Side-chain changes in a minibinder against a DUF1353 protein

A tryptophan stood out on a helix of the target, a DUF1353 domain-containing protein from Thermodesulfobacteriota, among hydrophobic side chains bordered by lysine and arginine. A 64-residue minibinder was modelled against this site. All structures and effects on binding described here were inferred by computation, and none was observed in an experiment.

Target sequence: MNRACYRKLHRYKYQLMQDYEIETGLGGYSIETDYIALPPSGRMTIRQAYAWDGPSGPTIDTLTLMRGSLVHDALYQLLRLEALPSKEKAFADKLLRTICLEDGMNHLFARIVYLGVKWFGGSSSRPGTERPDMIICVPVDN

Starting binder: MTLFVFKVKNEDEFRDYRDELIEDLKKSGDDGYYVRIVYYEDPNGDKYIYIYVYDREEYESLLR

Folding the sequences together gives this model.
Amino acid sequence: MNRACYRKLHRYKYQLMQDYEIETGLGGYSIETDYIALPPSGRMTIRQAYAWDGPSGPTIDTLTLMRGSLVHDALYQLLRLEALPSKEKAFADKLLRTICLEDGMNHLFARIVYLGVKWFGGSSSRPGTERPDMIICVPVDN
Amino acid sequence: MTLFVFKVKNEDEFRDYRDELIEDLKKSGDDGYYVRIVYYEDPNGDKYIYIYVYDREEYESLLR
């Protein structure tokens, strides 16, 4: 059977409805932006109204990826702003996996996601960004 | 079945990702899943890595 394969051109966009704080373990910096505070302690605050694209794709459990994606996107913003040195991309990518595992993501899926940002997230962490698109094939079960 | 897709610049990026994922799978000893990793170039010349993940029941269904 021939299948139509397409990619979703829109991305999910999410917005924080209240401040979120997390111990990142990334200490020794003192960074303040409109929406993100990362004090030397490593306890990051992401402020209400912060918007990010979040995970996308019809086959991924977004509940186990959402918190990790928020934190990862915030750290990547600091990387794009050059407020964090580029060496901290590796820390941000590993933290994504850690948070996803804490939230119950399948260990194999967490590895696939981590390697995805490790290999393909470099352009997203630099000024001027591009994100991977998900491709969907139909029919699936119609 | 779960499908992950990433856009890649070239076949070298595909091989690098694939090789690292395979090594991670060997180290983990995780045998509950079957993983198929495929390189695809679409008619527009865009290049992708497709990662198909089946649990054992799903994969055995494919084998008949």

The binder's first helix lay along target Arg111, Leu115, Lys118 and the tryptophan, Trp119, while its strands covered target Phe109, Ile112 and Phe120. Each design was made from the best so far, the incumbent, and compared with it.

Design 1. The change p.Ile51Val was predicted to be neutral. On the binder's third strand, valine rested against target Ile112 as isoleucine had, and binder Phe4 picked up target Val113. The extra methyl group seemed dispensable, and the starting binder remained the incumbent.

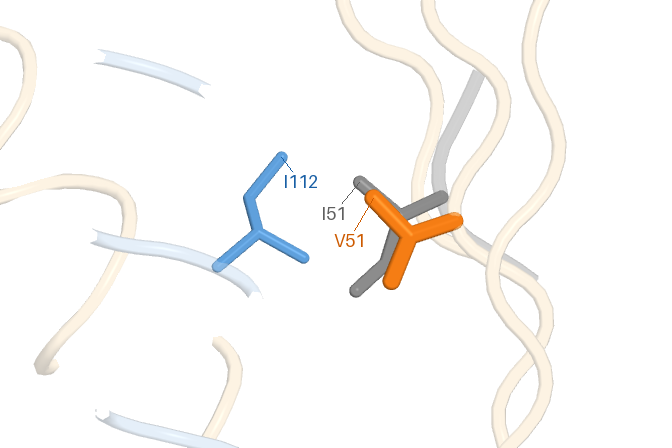
The p.Ile51Val change beside target Ile112, with the old side chain gray, the new one orange and the target blue. In every panel, a dashed line is a polar contact in that particular model; some don't hold up in repeat predictions, and the text doesn't count them.

Design 2. Together, p.Glu13Met and p.Ile49Gln were predicted to be strongly deleterious. Both original residues, on the first helix and third strand respectively, had touched target Phe120. The variant could not be placed reliably on the target. A polar amide beside that ring may have been costly, but neither change was tested alone.

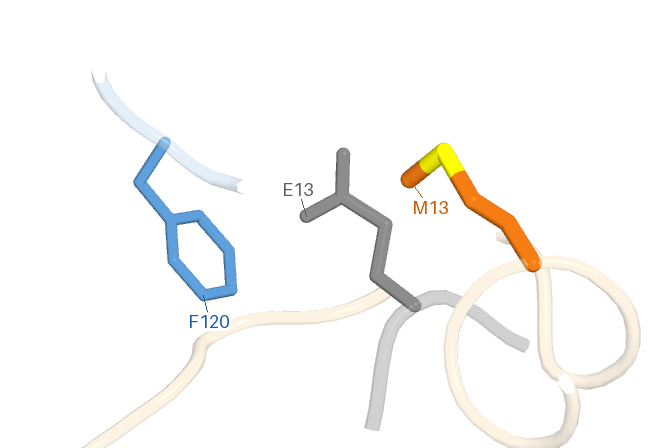
The p.Glu13Met change beside target Phe120.

Design 3. Pairing p.Phe6Met with p.Glu20Thr was predicted to be harmful. Binder Phe6, on the first strand, had covered target Ile112, Gly116 and Phe120. From the helix, binder Glu20 had formed a salt bridge with target Lys118 and a hydrogen bond with Trp119. No dependable complex emerged, and losing either the ring or the carboxylate could have been responsible.

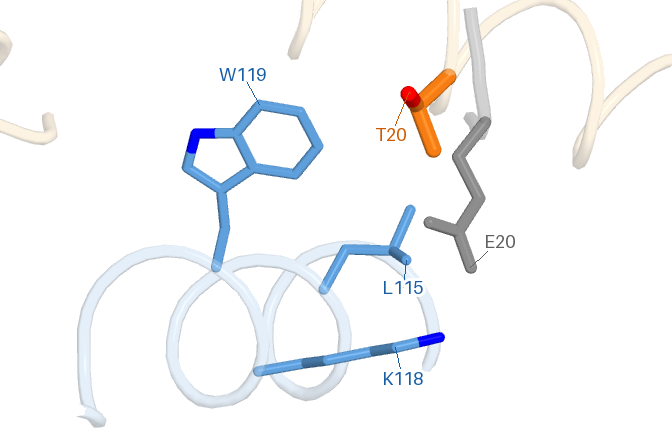
The p.Glu20Thr change with target Leu115, Lys118 and Trp119.

Design 4. The combination of p.Glu13Gln, p.Glu20Asp and p.Ile49Thr was predicted to be very harmful. Its binding arrangement was uncertain. Aspartate kept the charge at position 20 but may have lacked the reach to target Lys118 and Trp119, while the other changes altered side chains that had met target Phe120.

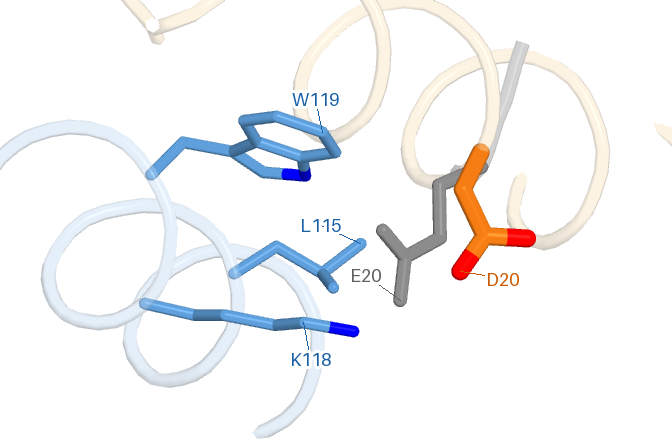
The p.Glu20Asp change, overlaid on the earlier pose, with target Leu115, Lys118 and Trp119.

Design 5. For p.Val35Ile, the prediction was neutral. Valine on the binder's second strand had only grazed target Leu108, whereas the larger isoleucine settled against it. The closer hydrophobic contact brought no clear advantage, and the change was not kept.

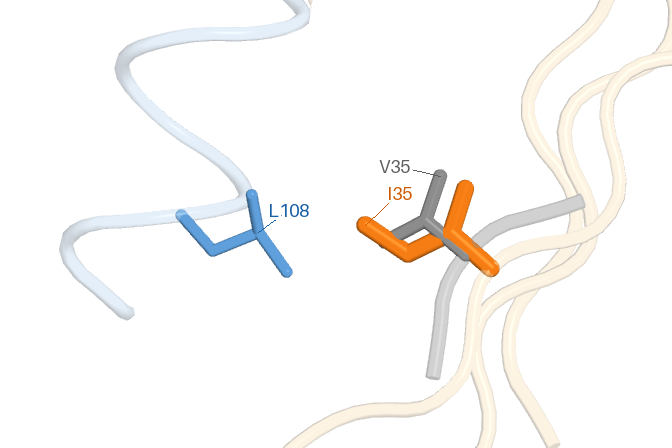
The p.Val35Ile change beside target Leu108.

Design 6. Introducing p.Leu21Glu was predicted to be deleterious. The helix leucine had lain against target Ile112 and Leu115. In a shifted pose, glutamate met Leu115 and Trp119 and formed a salt bridge with Lys118. Binder Ile22 also reached Trp119, but binder Glu13 and Asp16 lost their contacts with the target's rings, and Tyr17 lost its hydrogen bond. A charge probably suited the original hydrophobic spot too poorly for the new salt bridge to compensate.

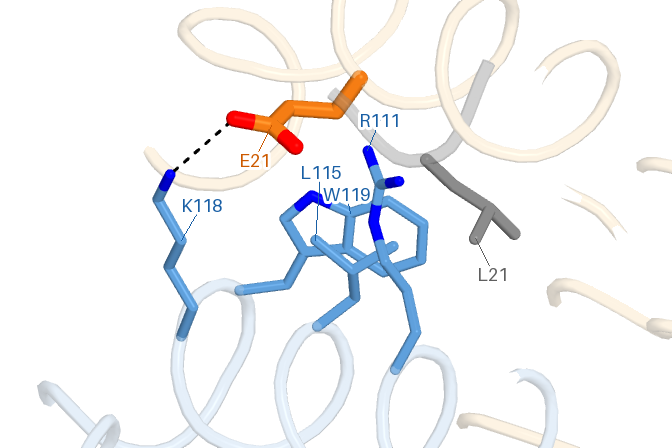
The p.Leu21Glu change, with the old binder overlaid on the new pose, near target Arg111, Leu115, Lys118 and Trp119.

Design 7. On its own, p.Glu20Ser was predicted to be harmful. Serine still touched target Trp119 but gave up the hydrogen bond to it, the salt bridge with Lys118 and the packing against Leu115. This suggested that glutamate's length and charge suited the site, its methylenes lying on the hydrophobic surface and its tip reaching polar partners.

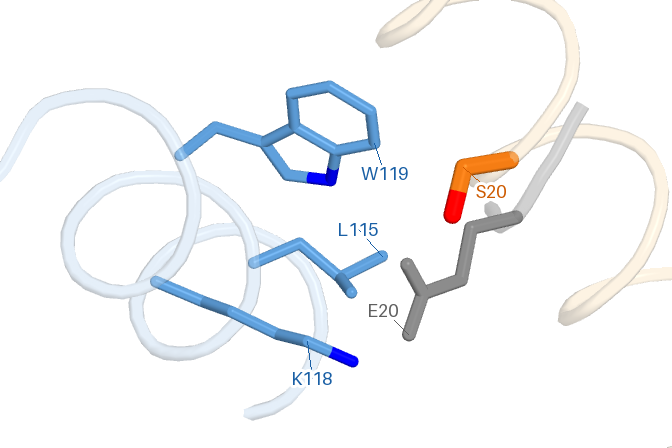
The p.Glu20Ser change with target Leu115, Lys118 and Trp119.

Design 8. The changes p.Tyr17Asp and p.Leu21Ile were jointly predicted to be deleterious. Tyr17, on the binder helix, had spread over target Leu115, Gly116, Trp119 and Phe120, with binder Leu21 alongside. The variant had no trustworthy placement. A small charged group plausibly covered that patch poorly, although the branched isoleucine could also have contributed.

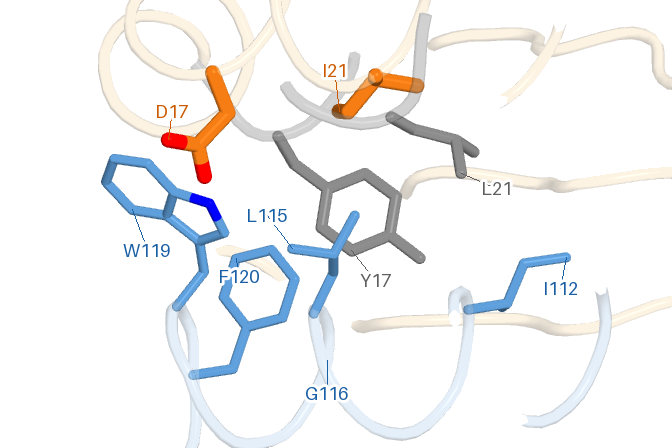
The p.Tyr17Asp and p.Leu21Ile changes, overlaid on the earlier pose, with target Ile112, Leu115, Gly116, Trp119 and Phe120.

Design 9. The change p.Tyr48Phe was predicted to be harmless, without being an improvement. Neither ring at this third-strand position made a lasting contact with the target, which probably explained why the hydroxyl mattered so little. The incumbent stood.

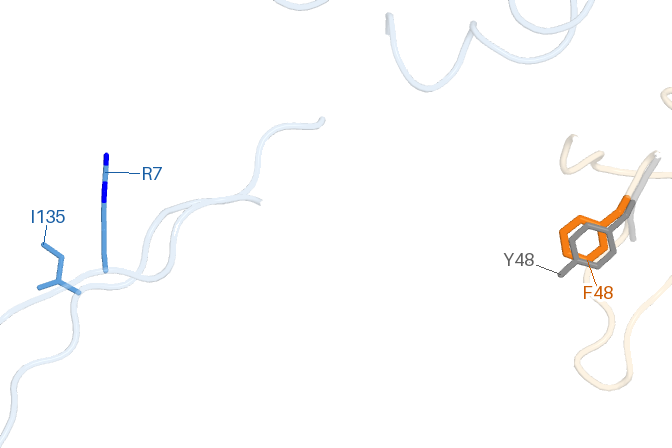
The p.Tyr48Phe change with target Arg7 and Ile135.

Design 10. The change p.Tyr17Phe was predicted to be strongly beneficial. Phenylalanine kept the packing against target Leu115, Trp119 and Phe120 but lacked tyrosine's hydrogen bond to the backbone of target Ile112. Binder Glu13 gained contact with Trp119, while binder Leu21 left Ile112. Burying a hydroxyl means stripping water from it, and here that may have cost more than the hydrogen bond returned. This design became the incumbent.

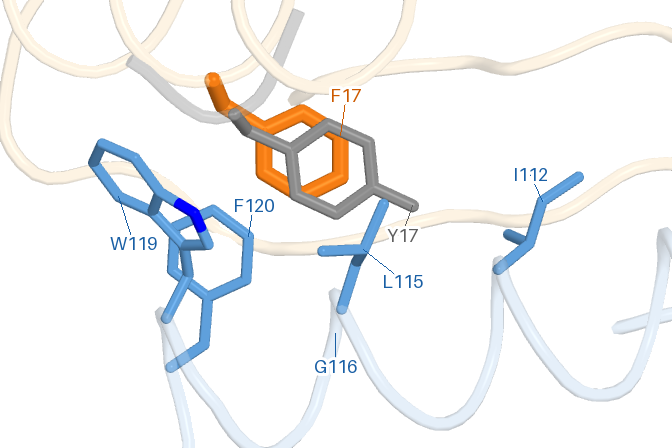
The p.Tyr17Phe change with target Ile112, Leu115, Gly116, Trp119 and Phe120.

Design 11. Together, p.Phe4Leu and p.Leu21Pro were predicted to be severely deleterious. Binder Phe4 had covered target Phe109 and Ile112 from the first strand, and binder Leu21 had touched target Leu115. No reliable pose was found. Proline lacks a backbone amide hydrogen and may have disrupted the helix, though its effect was not separated from the loss of the ring.

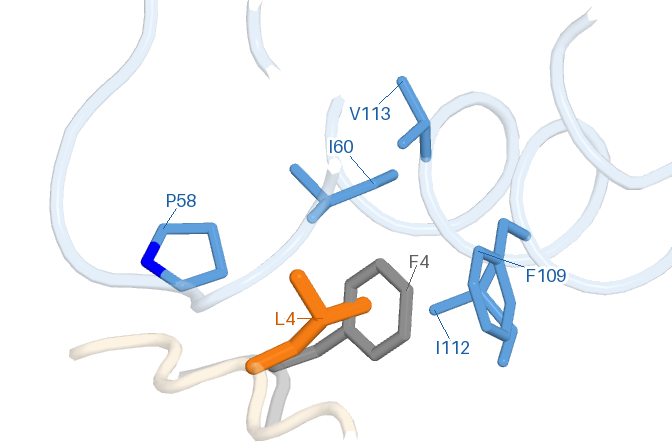
The p.Phe4Leu change, overlaid on the earlier pose, with target Pro58, Ile60, Phe109, Ile112 and Val113.

Design 12. The combination of p.Lys9Glu, p.Ser28Glu and p.Ile49Ala was predicted to be helpful. In a binder loop, Glu9 brushed target Ser123 and Arg126, where lysine had found no steady partner. On the helix, Glu28 lay against target Arg111 in place of serine's hydrogen bond, and the backbone of binder Gly29 now hydrogen-bonded to that arginine. Ala49 still touched target Phe120. Added negative charge near the arginines was a plausible cause, but no single change could be credited. All three were carried forward.

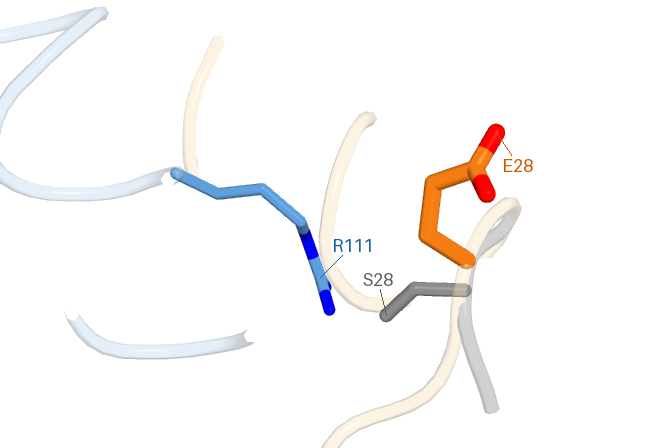
The p.Ser28Glu change beside target Arg111.

Design 13. Pairing p.Glu13Asp with p.Asp16Asn was predicted to be beneficial. Both helix positions kept their target partners, Phe120 and Trp119 respectively. Binder Leu21 regained target Ile112, and binder Asp24 moved its packing from target Leu115 to Arg111. These small adjustments did not clearly explain the gain. Both changes entered the incumbent.

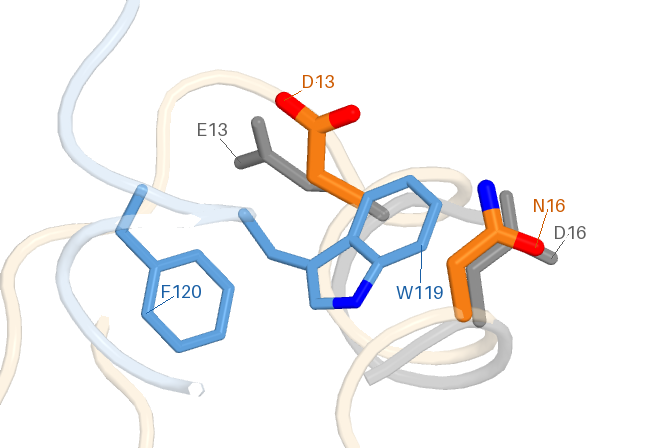
The p.Glu13Asp and p.Asp16Asn changes with target Trp119 and Phe120.

Design 14. For p.Glu9Lys with p.Asn16Asp, the predicted effect was harmful. In the incumbent, Glu9 had formed a salt bridge with target Arg126, whereas lysine made no lasting contact and may have been repelled. Asp16 still touched target Trp119, but binder Asp13, Phe17 and Leu21 all lost some packing. The missing salt bridge was a reasonable explanation, although the restored charge at position 16 could have shared the blame.

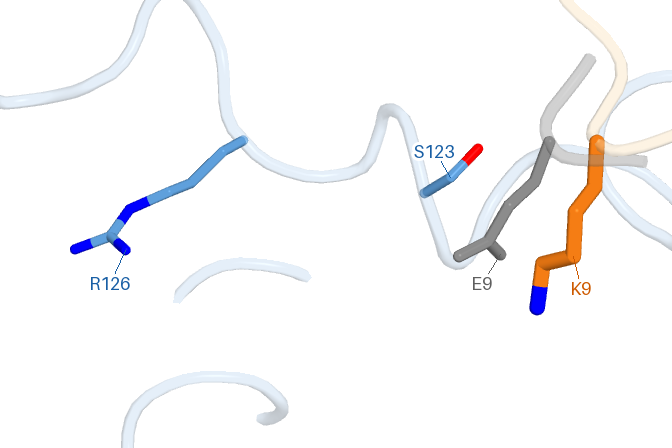
The p.Glu9Lys change with target Ser123 and Arg126.

Design 15. On its own, p.Asp13Gly was predicted to be deleterious. Aspartate had rested against target Phe120, which glycine scarcely reached, and binder Asp24 shifted its packing from target Arg111 back to Leu115. Removing the side chain probably left the ring less covered and may also have loosened the helix.

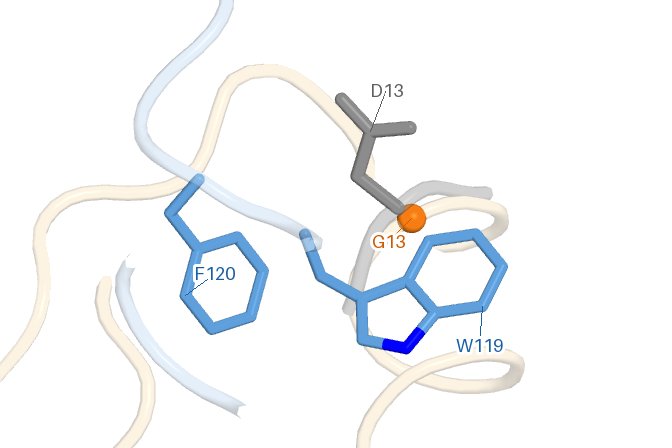
The p.Asp13Gly change with target Trp119 and Phe120.

Design 16. Combining p.Glu20Tyr, p.Asp31Glu and p.Ile51Tyr was predicted to be very harmful. The complex could not be modelled with confidence. Tyrosine at position 20 could not reproduce the salt bridge with target Lys118, and at position 51 it may have crowded target Ile112. Binder Asp31, in a loop, had only skimmed target Leu108 and Arg111. The separate effects remained unresolved.

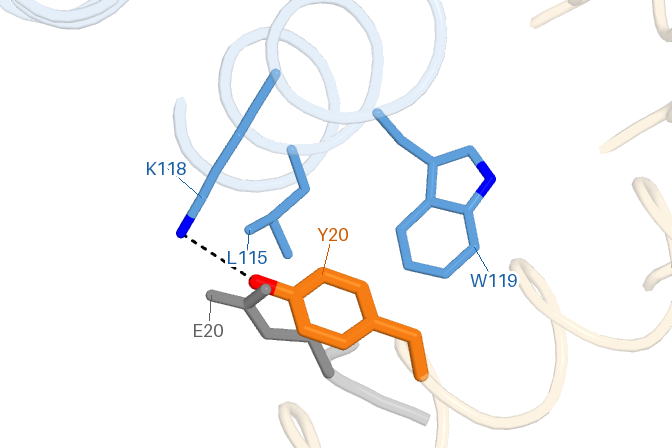
The p.Glu20Tyr change with target Leu115, Lys118 and Trp119.

Design 17. The changes p.Glu9Tyr, p.Glu20Asn and p.Leu21Phe were jointly predicted to be strongly deleterious. Binder Tyr9 touched target Ser123, Asn20 met target Leu115 and Trp119, and Phe21 extended leucine's footprint to target Leu108 and Arg111. However, the salt bridges to Arg126 and Lys118 disappeared, as did the hydrogen bonds from position 20 to Trp119 and from binder Gly29 to Arg111. Broader packing apparently did not make up for these polar interactions.

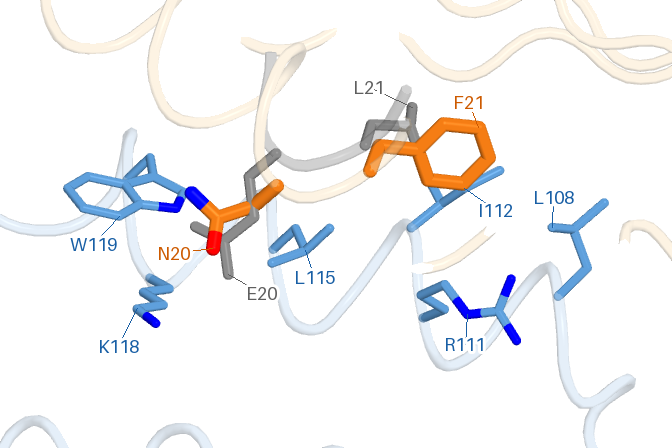
The p.Leu21Phe and p.Glu20Asn changes with target Leu108, Arg111, Ile112, Leu115, Lys118 and Trp119.

Design 18. Introducing p.Asp24Phe was predicted to be neutral. The helix aspartate had formed a salt bridge with target Arg111, whereas phenylalanine lay against Arg111 and Leu108. Binder Glu28 and Gly29 lost hold of the arginine, while the first strand gained contacts, including a backbone hydrogen bond from binder Leu3 to target Thr59. Gains and losses seemed to cancel, and Asp24 was retained.

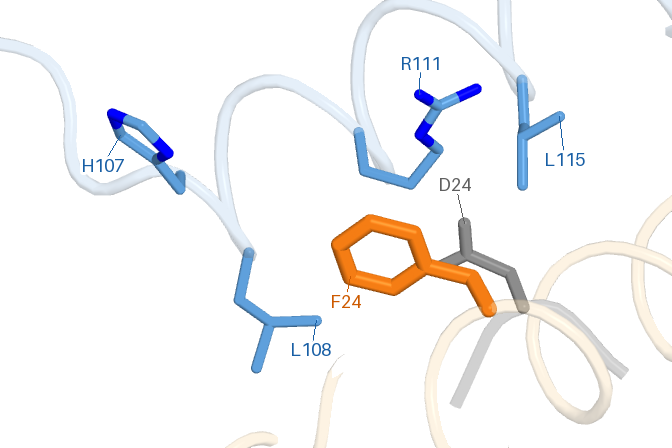
The p.Asp24Phe change with target His107, Leu108, Arg111 and Leu115.

The best overall was design 13, carrying p.Lys9Glu, p.Glu13Asp, p.Asp16Asn, p.Tyr17Phe, p.Ser28Glu and p.Ile49Ala. Relative to the start, this set was predicted to be strongly beneficial, and its interface was modelled with confidence.

Final binder: MTLFVFKVENEDDFRNFRDELIEDLKKEGDDGYYVRIVYYEDPNGDKYAYIYVYDREEYESLLR

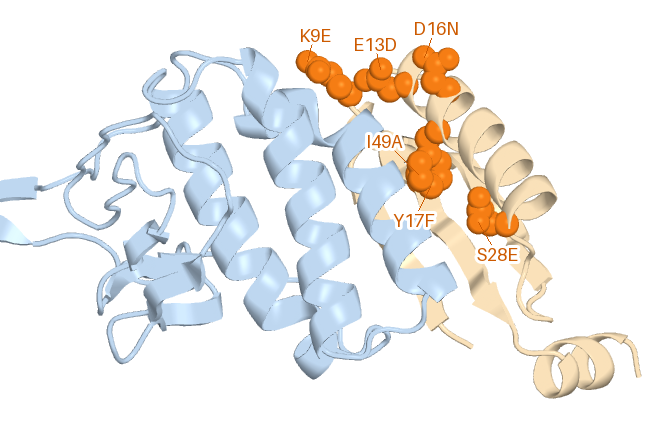
The final complex, with the target pale blue, the binder pale orange and the side chains that differ from the start as orange spheres.

The predictions favored a hydrophobic centre on the binder helix, with phenylalanine rather than tyrosine at position 17 against target Leu115, Trp119 and Phe120, and leucine at 21 against target Ile112 and Leu115. Binder Phe4 and Phe6 extended this surface from the sheet, though they were changed only in combination. Either isoleucine or valine served at positions 35 and 51.

Around that centre, the predictions favored acidic side chains facing the target's basic ones. The clearest case was binder Glu20, which linked target Lys118 and Trp119, since every design that replaced it fared worse. Binder Glu9 near target Arg126 and Glu28 near target Arg111 had support only from combined changes, as did binder Asn16 and Ala49. Position 13 did better with aspartate than glycine beside target Phe120, while position 24 accepted either aspartate or phenylalanine. The predictions argued against a charge at 21, a shortened side chain at 20 and glycine at 13, and, less certainly, against proline in the helix or polar residues at 49.